Target, an AAA family ATPase from Candidatus Woesearchaeota archaeon (possibly one domain of it): MVKIVFIRGAPAVGKTTITKELLQKLKKEHHLSCAYICEDDFRKQMQFKYKANDLIAHQNSVELIKTVILKLLELDNYDFVFIEGQFRYKPVLDKYAKFISENNFDSLLFQFELSLDKMRKRDAELRNTKSEDIEEVKSDVDAYTPKNAVIIKTKKPIDKTIKEILSELV
Starting binder, a 64-residue minibinder: MKEKKEKTKKMARELLKIAPDKDDQYTPVLEVLLLILQDGDVSDDILEMIVNYLEFLKEKFKKQ

The two are predicted to dock like this:
Amino acid sequence: MVKIVFIRGAPAVGKTTITKELLQKLKKEHHLSCAYICEDDFRKQMQFKYKANDLIAHQNSVELIKTVILKLLELDNYDFVFIEGQFRYKPVLDKYAKFISENNFDSLLFQFELSLDKMRKRDAELRNTKSEDIEEVKSDVDAYTPKNAVIIKTKKPIDKTIKEILSELV
Amino acid sequence: MKEKKEKTKKMARELLKIAPDKDDQYTPVLEVLLLILQDGDVSDDILEMIVNYLEFLKEKFKKQ
């Protein structure tokens, strides 16, 4: 049975880097196949074309991502489907939770946490998109932590973080 | 609408050829979008979202 894995976190907590490393390890060391959905790419198409505000862009991405997930599950070629993104807003995360519950899908939610000071340091080193308001996004993500979320503190070395996540998946 | 579907399929196939997809980041999603477009029951709203996503990726791949 395919497991749907949500990787949730604010910018600069390391979610993309850790997710890609995790996909490589699952494939190479465990011989498990994974599909990867970058929620940012789906969300940003609304901002690219329509200049939609952030909440509307997040809400609109849900329907297309659900459609992609359903087709991936229908193919049954994957052991895991990873969706990595901010999932900044409670109503958006609630839509995914309802989708999972209504279909009785097997799923896990990992919520990545890192201090604001460390997030700002990583953002300055890695990127020059400015961006955005890392503090506001972190505040919104942290303000709603689902009870079933597995909390991942990403201040520790990437190898230990990967081992922690793998212990929940395999 | 049929012509829009065929144009959109062509765009998805072209993106599959040029995707910087060493670790299969884009290929599973692009292949699934092609299958969704080949189905007869995709809604107008979903089709429009697929078009917008593919256009966004096309611009993103140009920057790489």
């Amino acid at each position: 049975m395919v497991k749907i894995v949500f990787i949730r976190g604010a910018p600069a907590v390391g979610k993309t880097t850790i997710t890609k490393e995790l996909l490589q390890k699952l494939k190479k060391e465990h011989h498990l196949s994974c599909a990867y959905i970058c929620e940012d790419d789906f969300r940003k198409q609304m901002q690219f074309k329509y200049k939609a505000n952030d909440l509307i862009a997040h809400q609109n991405s849900v329907e297309l991502i659900k459609t992609v997930i359903l087709k991936l599950l229908e193919l049954d070629n994957y052991d895991f489907v990873f969706i990595e993104g901010q999932f900044r807003y409670k109503p958006v995360l609630d839509k995914y939770a309802k989708f999972i519950s209504e279909n009785n899908f097997d799923s896990l939610l990992f919520q990545f946490e890192l201090s604001l000071d460390k997030m700002r340091k990583r953002d300055a080193e890695l990127r020059n998109t400015k961006s955005e308001d890392i503090e506001e996004v972190k505040s919104d993500v942290d303000a709603y932590t689902p009870k079933n979320a597995v909390i991942i503190k990403t201040k520790k070395p990437i190898d230990k973080t990967i081992k922690e996540i793998l212990s929940e998946l395999v | 609408m049929k012509e829009k579907k065929e144009k959109t399929k062509k765009m998805a196939r072209e993106l599959l050829k040029i995707a910087p997809d060493k670790d299969d980041q884009y290929t599973p999603v692009l292949e699934v979008l092609l299958l969704i477009l080949q189905d007869g029951d995709v809604s107008d709203d979903i089709l429009e979202m697929i078009v917008n996503y593919l256009e966004f990726l096309k611009e993103k791949f140009k920057k790489q």

The site on the target is a mixed surface. Leu64, Val68, Leu72 and Leu75 offer a greasy helical face, with Thr67 and Lys71 among them. A second region gathers Asp41, Phe42, Gln45, Met46 and Lys49, and Tyr50 lies just beyond. Lys20, Ala35, Tyr36 and Tyr78 complete one edge.

The starting binder meets this surface with its second and third helices. From helix 2, Val32, Leu35 and Ile36 lie against the greasy face, while Pro28 rests on the target's Ala35 and Tyr78. From helix 3, Tyr53 and Phe56 cover the region around Asp41, and Asn52 and Glu55 reach Lys49. Helix 1 makes no listed contact.

The structures and the verdicts on binding below are all computed; no laboratory measurement of affinity supports them. Each mutant is compared with the current lead, which at first is the starting binder.

## Leu33 to Phe with Leu35 to Tyr

What happens when two leucines on helix 2 both become aromatic, Leu33 to Phe and Leu35 to Tyr? The pair is strongly disfavored by the calculation, and the current lead stays as it is. Yet the new side chains do find partners. Phe33 rests on the target's Phe42, Leu64 and Val68, where Leu33 made only light contact. Tyr35 keeps Lys71 and Leu75 and adds a hydrogen bond to Glu74. Elsewhere, the binder's Val29 loses Phe42, Ile36 loses Thr67 and Ile46 loses Glu63. Perhaps the added bulk disturbs these neighbors, but the mutant cannot say which substitution matters more.

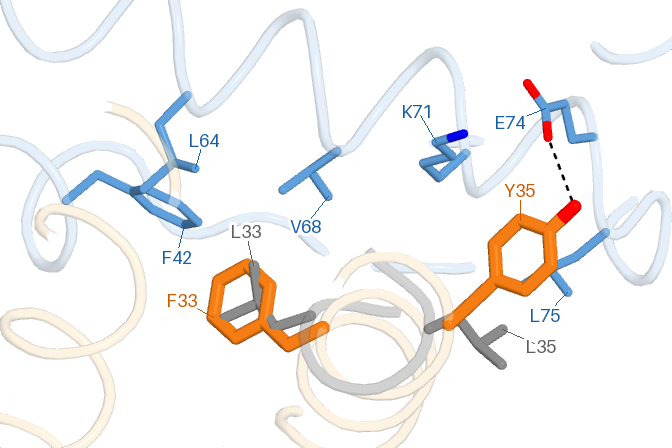
Leu33 to Phe and Leu35 to Tyr near target residues Phe42, Leu64, Val68, Lys71, Glu74 and Leu75, with the old side chains gray, the new ones orange and the target's residues blue. In every panel, a dashed line is a polar contact in that particular model; a bond that most other predictions lack is treated as absent in the text.

## Val29 to Tyr

Helix 2 also carries Val29. Would a large aromatic side chain with a hydroxyl serve better there? Val29 to Tyr is predicted to destabilize the complex by a large margin, so valine is kept. On paper the exchange looks generous: Val29 touches the target's Phe42, whereas Tyr29 lies against both Ile37 and Phe42, and its side chain hydrogen-bonds to the backbone of Cys38. The contacts don't explain the verdict. They do show that a longer list of interactions need not mean stronger predicted binding.

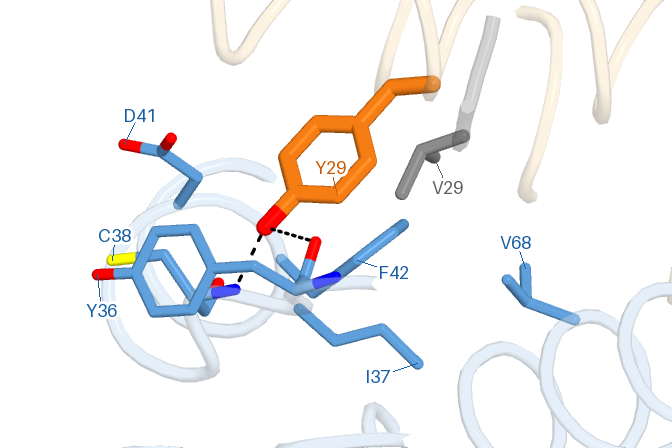
Val29 to Tyr, shown with target residues Tyr36, Ile37, Cys38, Asp41, Phe42 and Val68.

## Gln25 to Asp with Asp39 to Glu

Now consider two changes involving acids: Gln25 to Asp at the start of helix 2, and Asp39 to Glu in the loop after it. Do they help? Together they make a better predicted binder, and both are carried forward into the current lead. Gln25 has a hydrogen bond to the target's Lys20 and rests on Tyr36; Asp25 forms a salt bridge with Lys20 and touches Leu23 as well as Tyr36. Asp39 only grazes Lys71, while Glu39 forms a salt bridge with it, despite lying near the like-charged Glu74. The binder's Asp23 also pairs with Lys20, and Tyr26 gains a hydrogen bond to Asp41. Some greasy contacts from Val29, Leu35 and Ile46 are lost. Opposite charges meeting the two lysines probably contribute, though the two substitutions are not separated here.

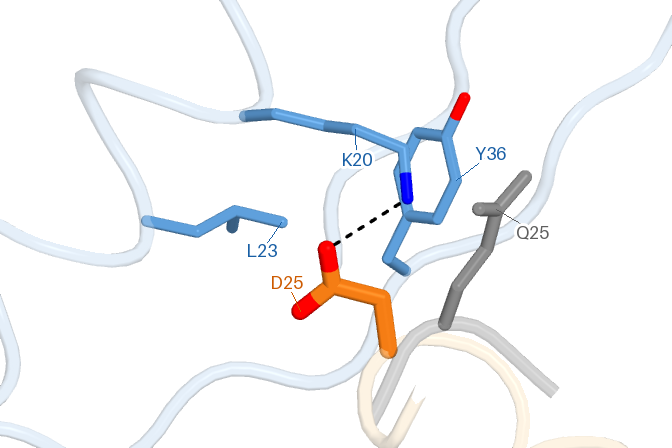
Gln25 to Asp beside target residues Lys20, Leu23 and Tyr36.

## Met49 to Gln

Can a greasy side chain in the middle of helix 3 give way to a polar one of similar length? Met49 to Gln is predicted to improve binding, and Gln49 joins the current lead. Met49 lies against the target's Met46 and Leu64. Gln49 touches its surroundings more lightly, brushing Gln45, Asn60, Ser61 and Leu64. Three of those four neighbors are polar, so an amide may simply suit the spot better than a thioether, even with looser contact.

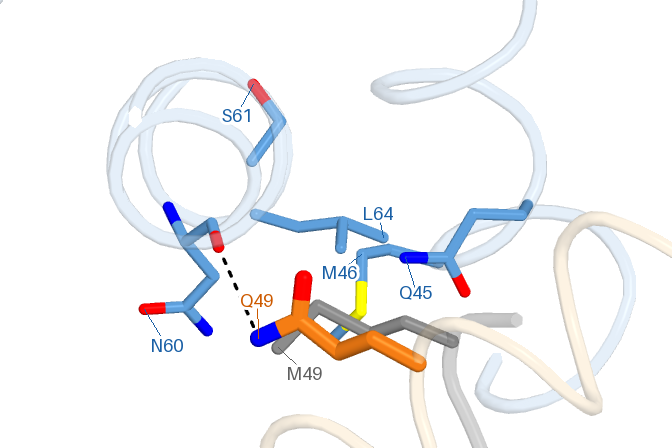
Met49 to Gln among target residues Gln45, Met46, Asn60, Ser61 and Leu64.

## Asp25 to Phe with Pro28 to Phe

Suppose the start of helix 2 becomes much greasier, with Asp25 to Phe and Pro28 to Phe in one mutant. Does the edge of the site welcome two aromatic rings? This is a far poorer predicted binder, and neither substitution is kept. In the current lead, Asp25 holds its salt bridge with the target's Lys20 and touches Leu23 and Tyr36, while Pro28 rests on Ala35 and Tyr78. For the mutant, the model settles on no reliable placement, so its new contacts cannot be read. Phenylalanine has no charge with which to answer Lys20, a likely part of the cost, but the share belonging to Pro28 remains unknown.

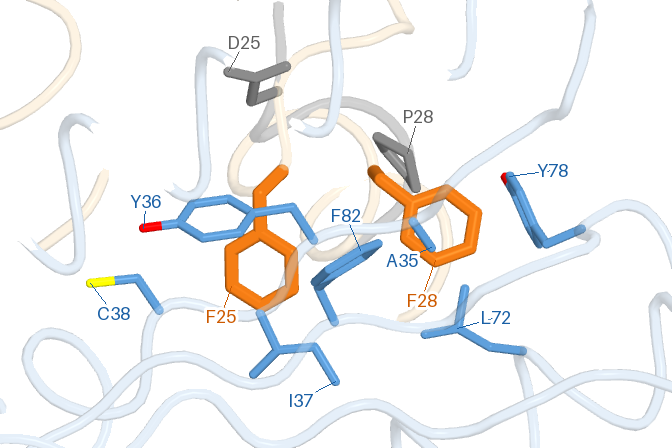
Asp25 to Phe and Pro28 to Phe, the mutant laid onto the earlier design's pose, with target residues Ala35, Tyr36, Ile37, Cys38, Leu72, Tyr78 and Phe82.

## Leu33 to Ser with Glu48 to Lys

What if Leu33 to Ser trims helix 2 while Glu48 to Lys reverses a charge on helix 3? The calculation sees almost no difference, and the current lead is unchanged. Leu33 has only slight contact with the target's Leu64 and Val68, and Ser33 has none that lasts. Glu48 hydrogen-bonds to Tyr50 and rests against it; Lys48 merely grazes that ring. Leu57 gains contact with Asp41 as Ile36 loses Thr67. Little seems to depend on either side chain, although offsetting effects could hide within the pair.

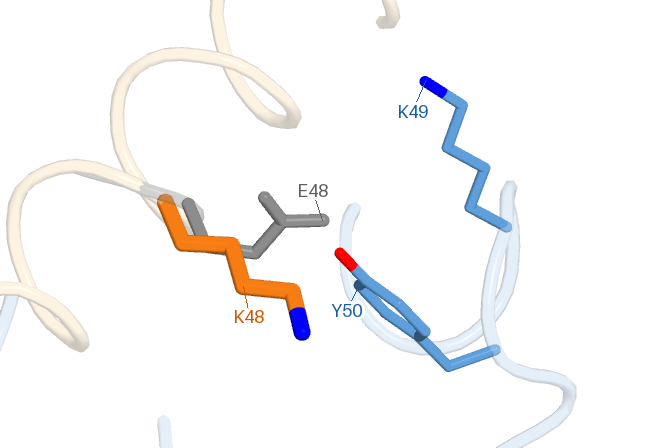
Glu48 to Lys near target residues Lys49 and Tyr50.

## Asp21 to Val

Does a substitution matter at a residue on helix 1, away from the two helices that do the binding? Asp21 to Val is expected to be neither a stronger nor a weaker binder in any clear way, and aspartate stays. Neither side chain has a steady contact with the target. The simplest inference is that the interface hardly senses this position. That says nothing about other properties, such as solubility, which a greasy surface residue could affect.

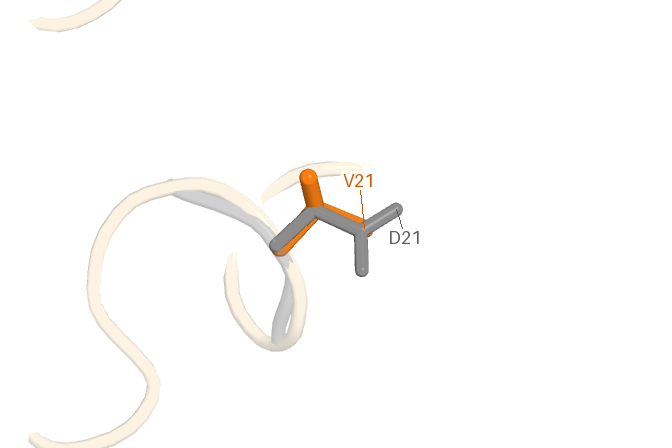
Asp21 to Val, with no target residue close enough to be drawn.

## Glu31 to Ser with Ile46 to Thr

Here two side chains shrink at once: Glu31 to Ser on helix 2 and Ile46 to Thr on helix 3. Is the smaller pair good enough? It is predicted to bind about as well as the current lead, which is retained. Glu31 has a faint contact with the target's Tyr78, and Ser31 has no steady one. Ile46 lies against Leu64, while Thr46 only skims it. Both contacts appear to be marginal at this stage, so thinning them costs little in the prediction.

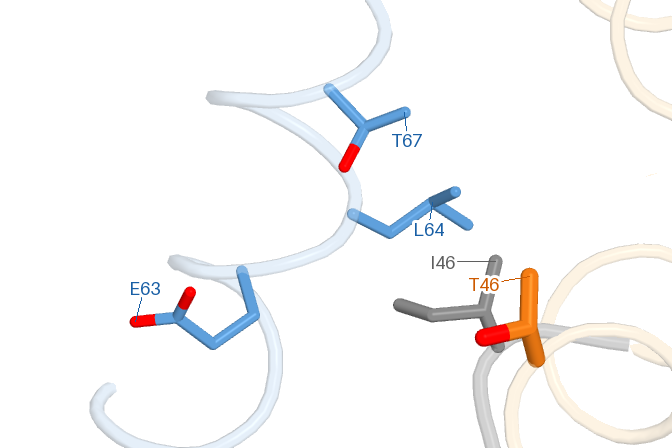
Ile46 to Thr beside target residues Glu63, Leu64 and Thr67.

## Ile50 to Leu

Isoleucine and leucine have the same atoms in a different arrangement. Can such a modest swap on helix 3 register at all? Ile50 to Leu is predicted to impair binding, a plain loss though not one of the largest, and isoleucine remains. Both side chains rest on the target's Leu64. What changes is nearby: the binder's Ile46 lets go of Leu64, and Glu48 no longer lies against Tyr50. Since size and greasiness are matched, the difference in branching may be what unsettles the fit.

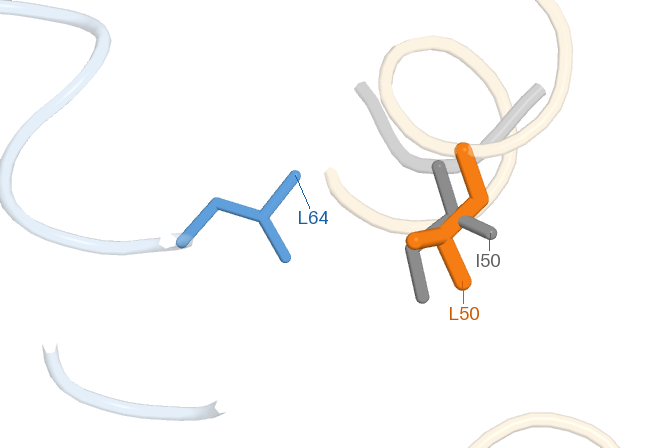
Ile50 to Leu against target residue Leu64.

## Glu39 to Lys

The loop after helix 2 now carries Glu39, close to one target lysine and one target glutamate. Which neighbor matters more if the charge is reversed? Glu39 to Lys is disfavored by the calculation, and heavily, so the acid stays. Glu39 has a salt bridge with the target's Lys71 and sits near the like charge of Glu74. The mutant's placement is too uncertain to reveal what Lys39 would touch. Still, a second positive charge facing Lys71 would replace attraction with repulsion, and any benefit from Glu74 evidently does not make up for it.

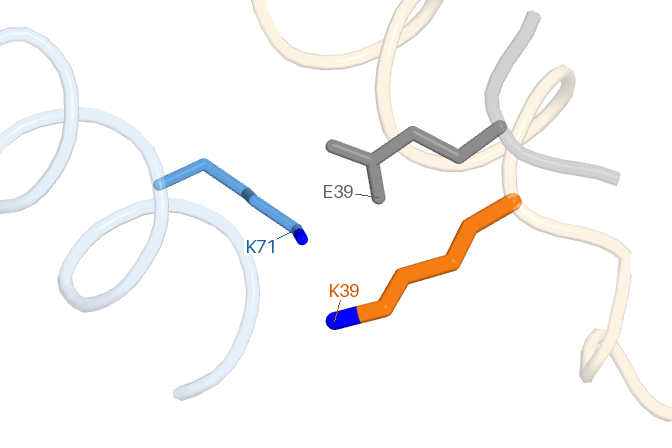
Glu39 to Lys near target residue Lys71.

## Glu48 to Lys alone

Glu48 to Lys has appeared once already, alongside a change on helix 2. What does it do by itself? By the calculation it leaves binding essentially where it was, and the current lead keeps glutamate. The hydrogen bond to the target's Tyr50 disappears, but Lys48 still lies against that ring. Asn52, a little further along helix 3, loses its contact with Gln45. The contact with Tyr50 seems able to survive a change of charge, and this result makes a hidden effect in the earlier pair less likely.

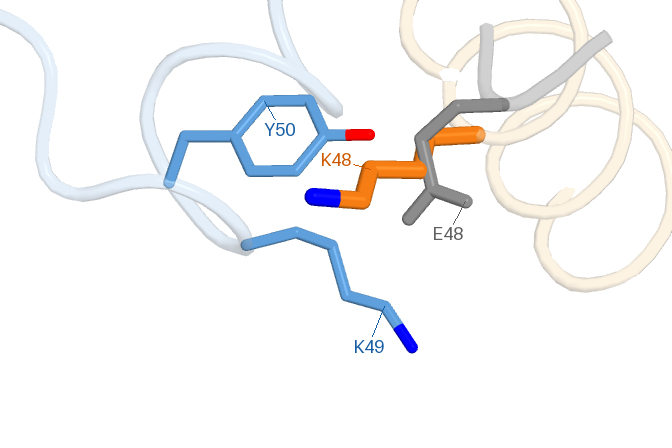
Glu48 to Lys, the single substitution, with target residues Lys49 and Tyr50.

## Phe56 to His

Near the end of helix 3, can a smaller, more polar ring stand in for phenylalanine? Phe56 to His is expected to be a much weaker binder, and phenylalanine is kept. Phe56 rests on the target's Asp41, Lys44 and Gln45. His56 finds no lasting contact, and the whole predicted pose moves; the binder's Tyr26 loses Asp41 and Ile46 loses Leu64. It seems that being aromatic is not enough here, and that the larger, greasier ring helps hold the binder in place.

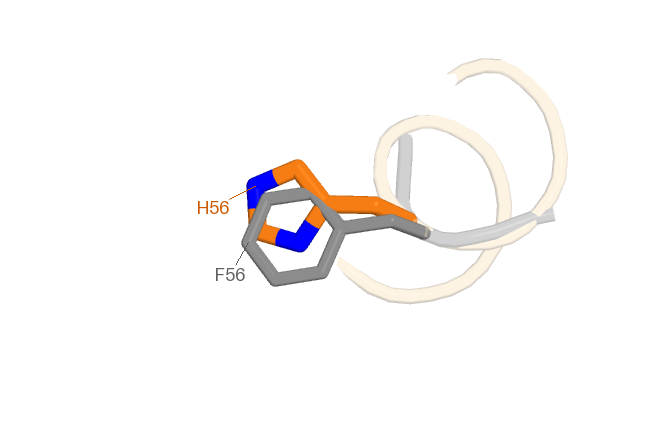
Phe56 to His, the old binder laid onto the new pose, with no target residue close enough to be drawn.

## Glu48 to Gln

Back at position 48, what if the charge is removed instead of reversed? Glu48 to Gln is predicted neither to improve nor to impair binding noticeably, so glutamate remains in the current lead. Gln48 gives up both the hydrogen bond to the target's Tyr50 and the contact with its ring, and the binder's Asn52 draws away from Lys49. As with lysine, the prediction hardly moves, which suggests that the contact with Tyr50 contributes little.

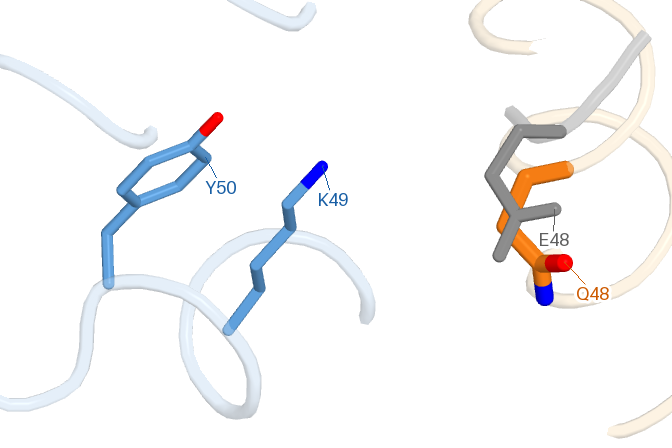
Glu48 to Gln beside target residues Lys49 and Tyr50.

## Glu55 to Gln

Glu55, further along helix 3, does form a salt bridge. Does neutralizing it carry a price? Glu55 to Gln comes out level with the current lead, and glutamate is retained. The salt bridge to the target's Lys49 is gone, and Gln55 has no steady contact. The binder's Glu48, however, now pairs with Lys49, while Asn52 loses its hydrogen bond to Tyr50. One acid may be covering for the other, which would explain why the loss passes almost unnoticed.

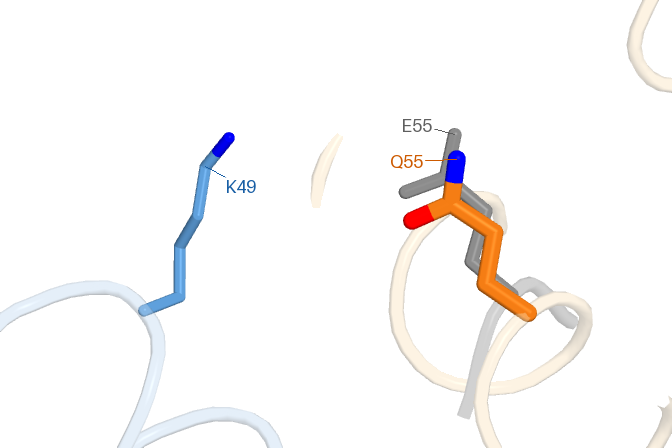
Glu55 to Gln near target residue Lys49.

## Tyr53 to Ile

Is a greasy side chain without a ring sufficient at position 53 on helix 3? Tyr53 to Ile is predicted to destabilize the complex severely, and tyrosine stays. In the current lead, Tyr53 lies against the target's Asp41 and Phe42. The mutant has no trustworthy predicted placement, so nothing can be said about what Ile53 touches. A broad aromatic ring probably covers Phe42 better than a compact aliphatic chain can.

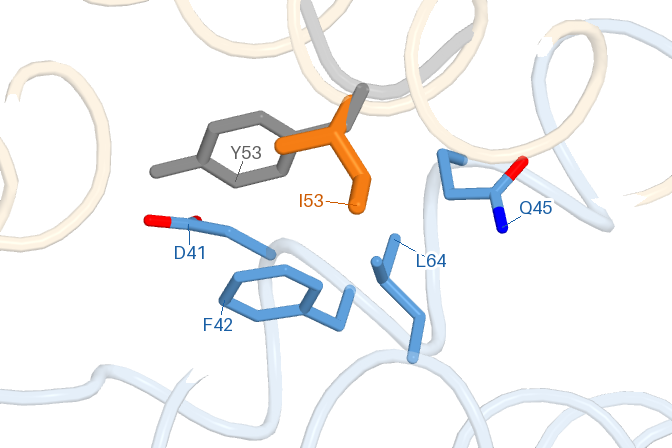
Tyr53 to Ile, the mutant laid onto the earlier design's pose, with target residues Asp41, Phe42, Gln45 and Leu64.

## Val32 to Gln

Position 49 accepts glutamine in place of a greasy residue. Does position 32, on helix 2, do the same? Val32 to Gln is a far poorer predicted binder, and valine is kept for now. Val32 rests on the target's Val68, Lys71 and Leu72. With glutamine, the model no longer places the binder reliably. The likely reason is polarity: an amide has little to gain beside Val68 and Leu72, unlike Gln49 with its polar neighbors.

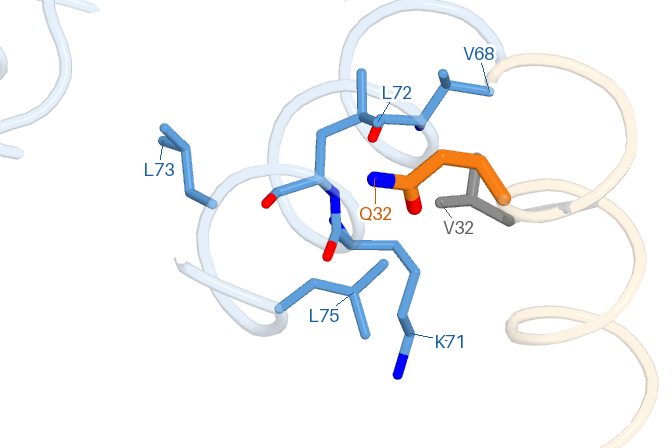
Val32 to Gln, the mutant laid onto the earlier design's pose, with target residues Val68, Lys71, Leu72, Leu73 and Leu75.

## Glu59 to Arg

Near the end of helix 3, what follows from swapping an acid for a large base? Glu59 to Arg barely shifts the predicted binding, and the current lead stands. Glu59 has no steady contact, and Arg59 offers only a light touch on the target's Gln45. Around it, the binder's Glu48 gains a salt bridge with Lys49 as Asn52 loses Gln45. This position appears to lie at the margin, where even a reversed charge has little to act on.

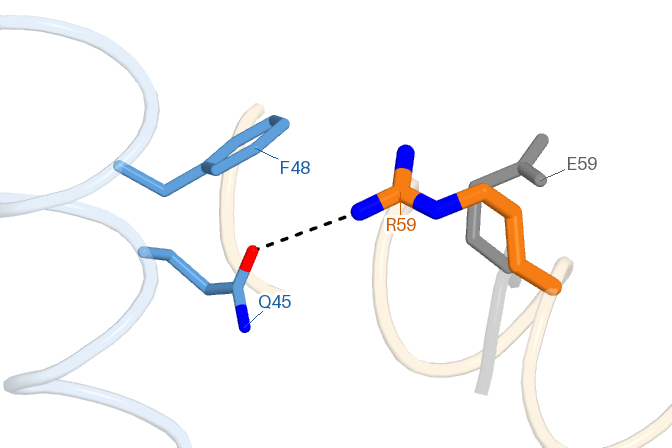
Glu59 to Arg near target residues Gln45 and Phe48.

## Val32 to Ala

Position 32 again, but this time the side chain stays greasy and gets smaller. Is less contact a handicap? Val32 to Ala is favored by the calculation, and alanine enters the current lead. Ala32 still rests on the target's Val68 and Leu72 but gives up Lys71. Other residues rearrange: Glu31 gains a hydrogen bond to Tyr78, and Glu48 trades Tyr50 for Met46 and a salt bridge with Lys49. Asp25 loses its contact with Tyr36, and Tyr26 no longer rests on Asp41. The smaller side chain may let the helix settle more comfortably while staying nonpolar.

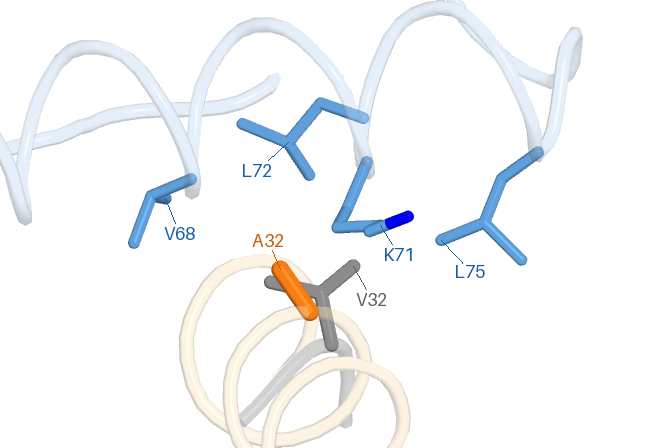
Val32 to Ala with target residues Val68, Lys71, Leu72 and Leu75.

## Asp25 to Ile with Pro28 to Leu

If phenylalanines fail to suit the start of helix 2, might aliphatic side chains do better, with Asp25 to Ile and Pro28 to Leu? They too are predicted to impair binding badly, and the current lead keeps both original residues. Asp25 has its salt bridge with the target's Lys20, and Pro28 rests on Ala35 and Tyr78. The mutant again lacks a dependable placement. Losing the negative charge opposite Lys20 is a plausible cause, but position 28 changes at the same time, so the blame cannot be divided.

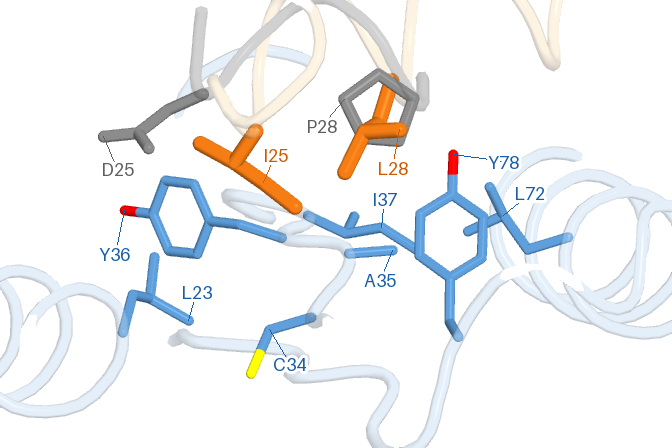
Asp25 to Ile and Pro28 to Leu, the mutant laid onto the earlier design's pose, with target residues Leu23, Cys34, Ala35, Tyr36, Ile37, Leu72 and Tyr78.

## The final design

The best design combines Gln25 to Asp, Val32 to Ala, Asp39 to Glu and Met49 to Gln, and is expected to be a far stronger binder than the starting one: MKEKKEKTKKMARELLKIAPDKDDDYTPVLEALLLILQEGDVSDDILEQIVNYLEFLKEKFKKQ

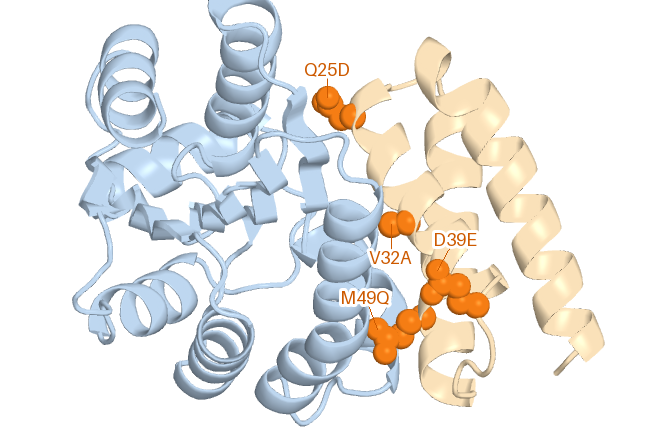
The whole final complex, target pale blue and binder pale orange, with the side chains that differ from the start, at positions 25, 32, 39 and 49, as orange spheres.

## What this target wants from a binder

The predictions favor acids opposite the target's lysines. Asp25 faces Lys20 and Glu39 faces Lys71. Reversing the charge at 39 is heavily disfavored, and so are both mutants that put a greasy residue at 25, though each also alters Pro28. Keeping Pro28 is therefore the cautious choice, not a proven need.

Against Val68 and Leu72, position 32 favors a small, nonpolar side chain: alanine over valine, with glutamine strongly disfavored. Position 29 favors valine over tyrosine. Nearby, the paired aromatic changes at 33 and 35 are best avoided, although their effects are not separated.

On helix 3, Tyr53 and Phe56 appear to anchor the region around Asp41. The predictions favor keeping the aromatic ring at 53 over isoleucine, and the phenylalanine at 56 over histidine. Ile50 is preferred to leucine against Leu64, and glutamine suits position 49, near Asn60.

Other positions look forgiving. Substitutions at 21, 48, 55 and 59 hardly change the prediction, nor do the tested pairs that include serine at 33, or serine at 31 with threonine at 46. Most of these were tried before alanine entered at 32, after which Glu31 and Glu48 make new contacts, so their tolerance may not carry over fully.

The broader lesson is to match the character of each neighborhood before adding bulk or contacts: acid to lysine, small and greasy to the helical face, broad rings around Asp41 and Phe42.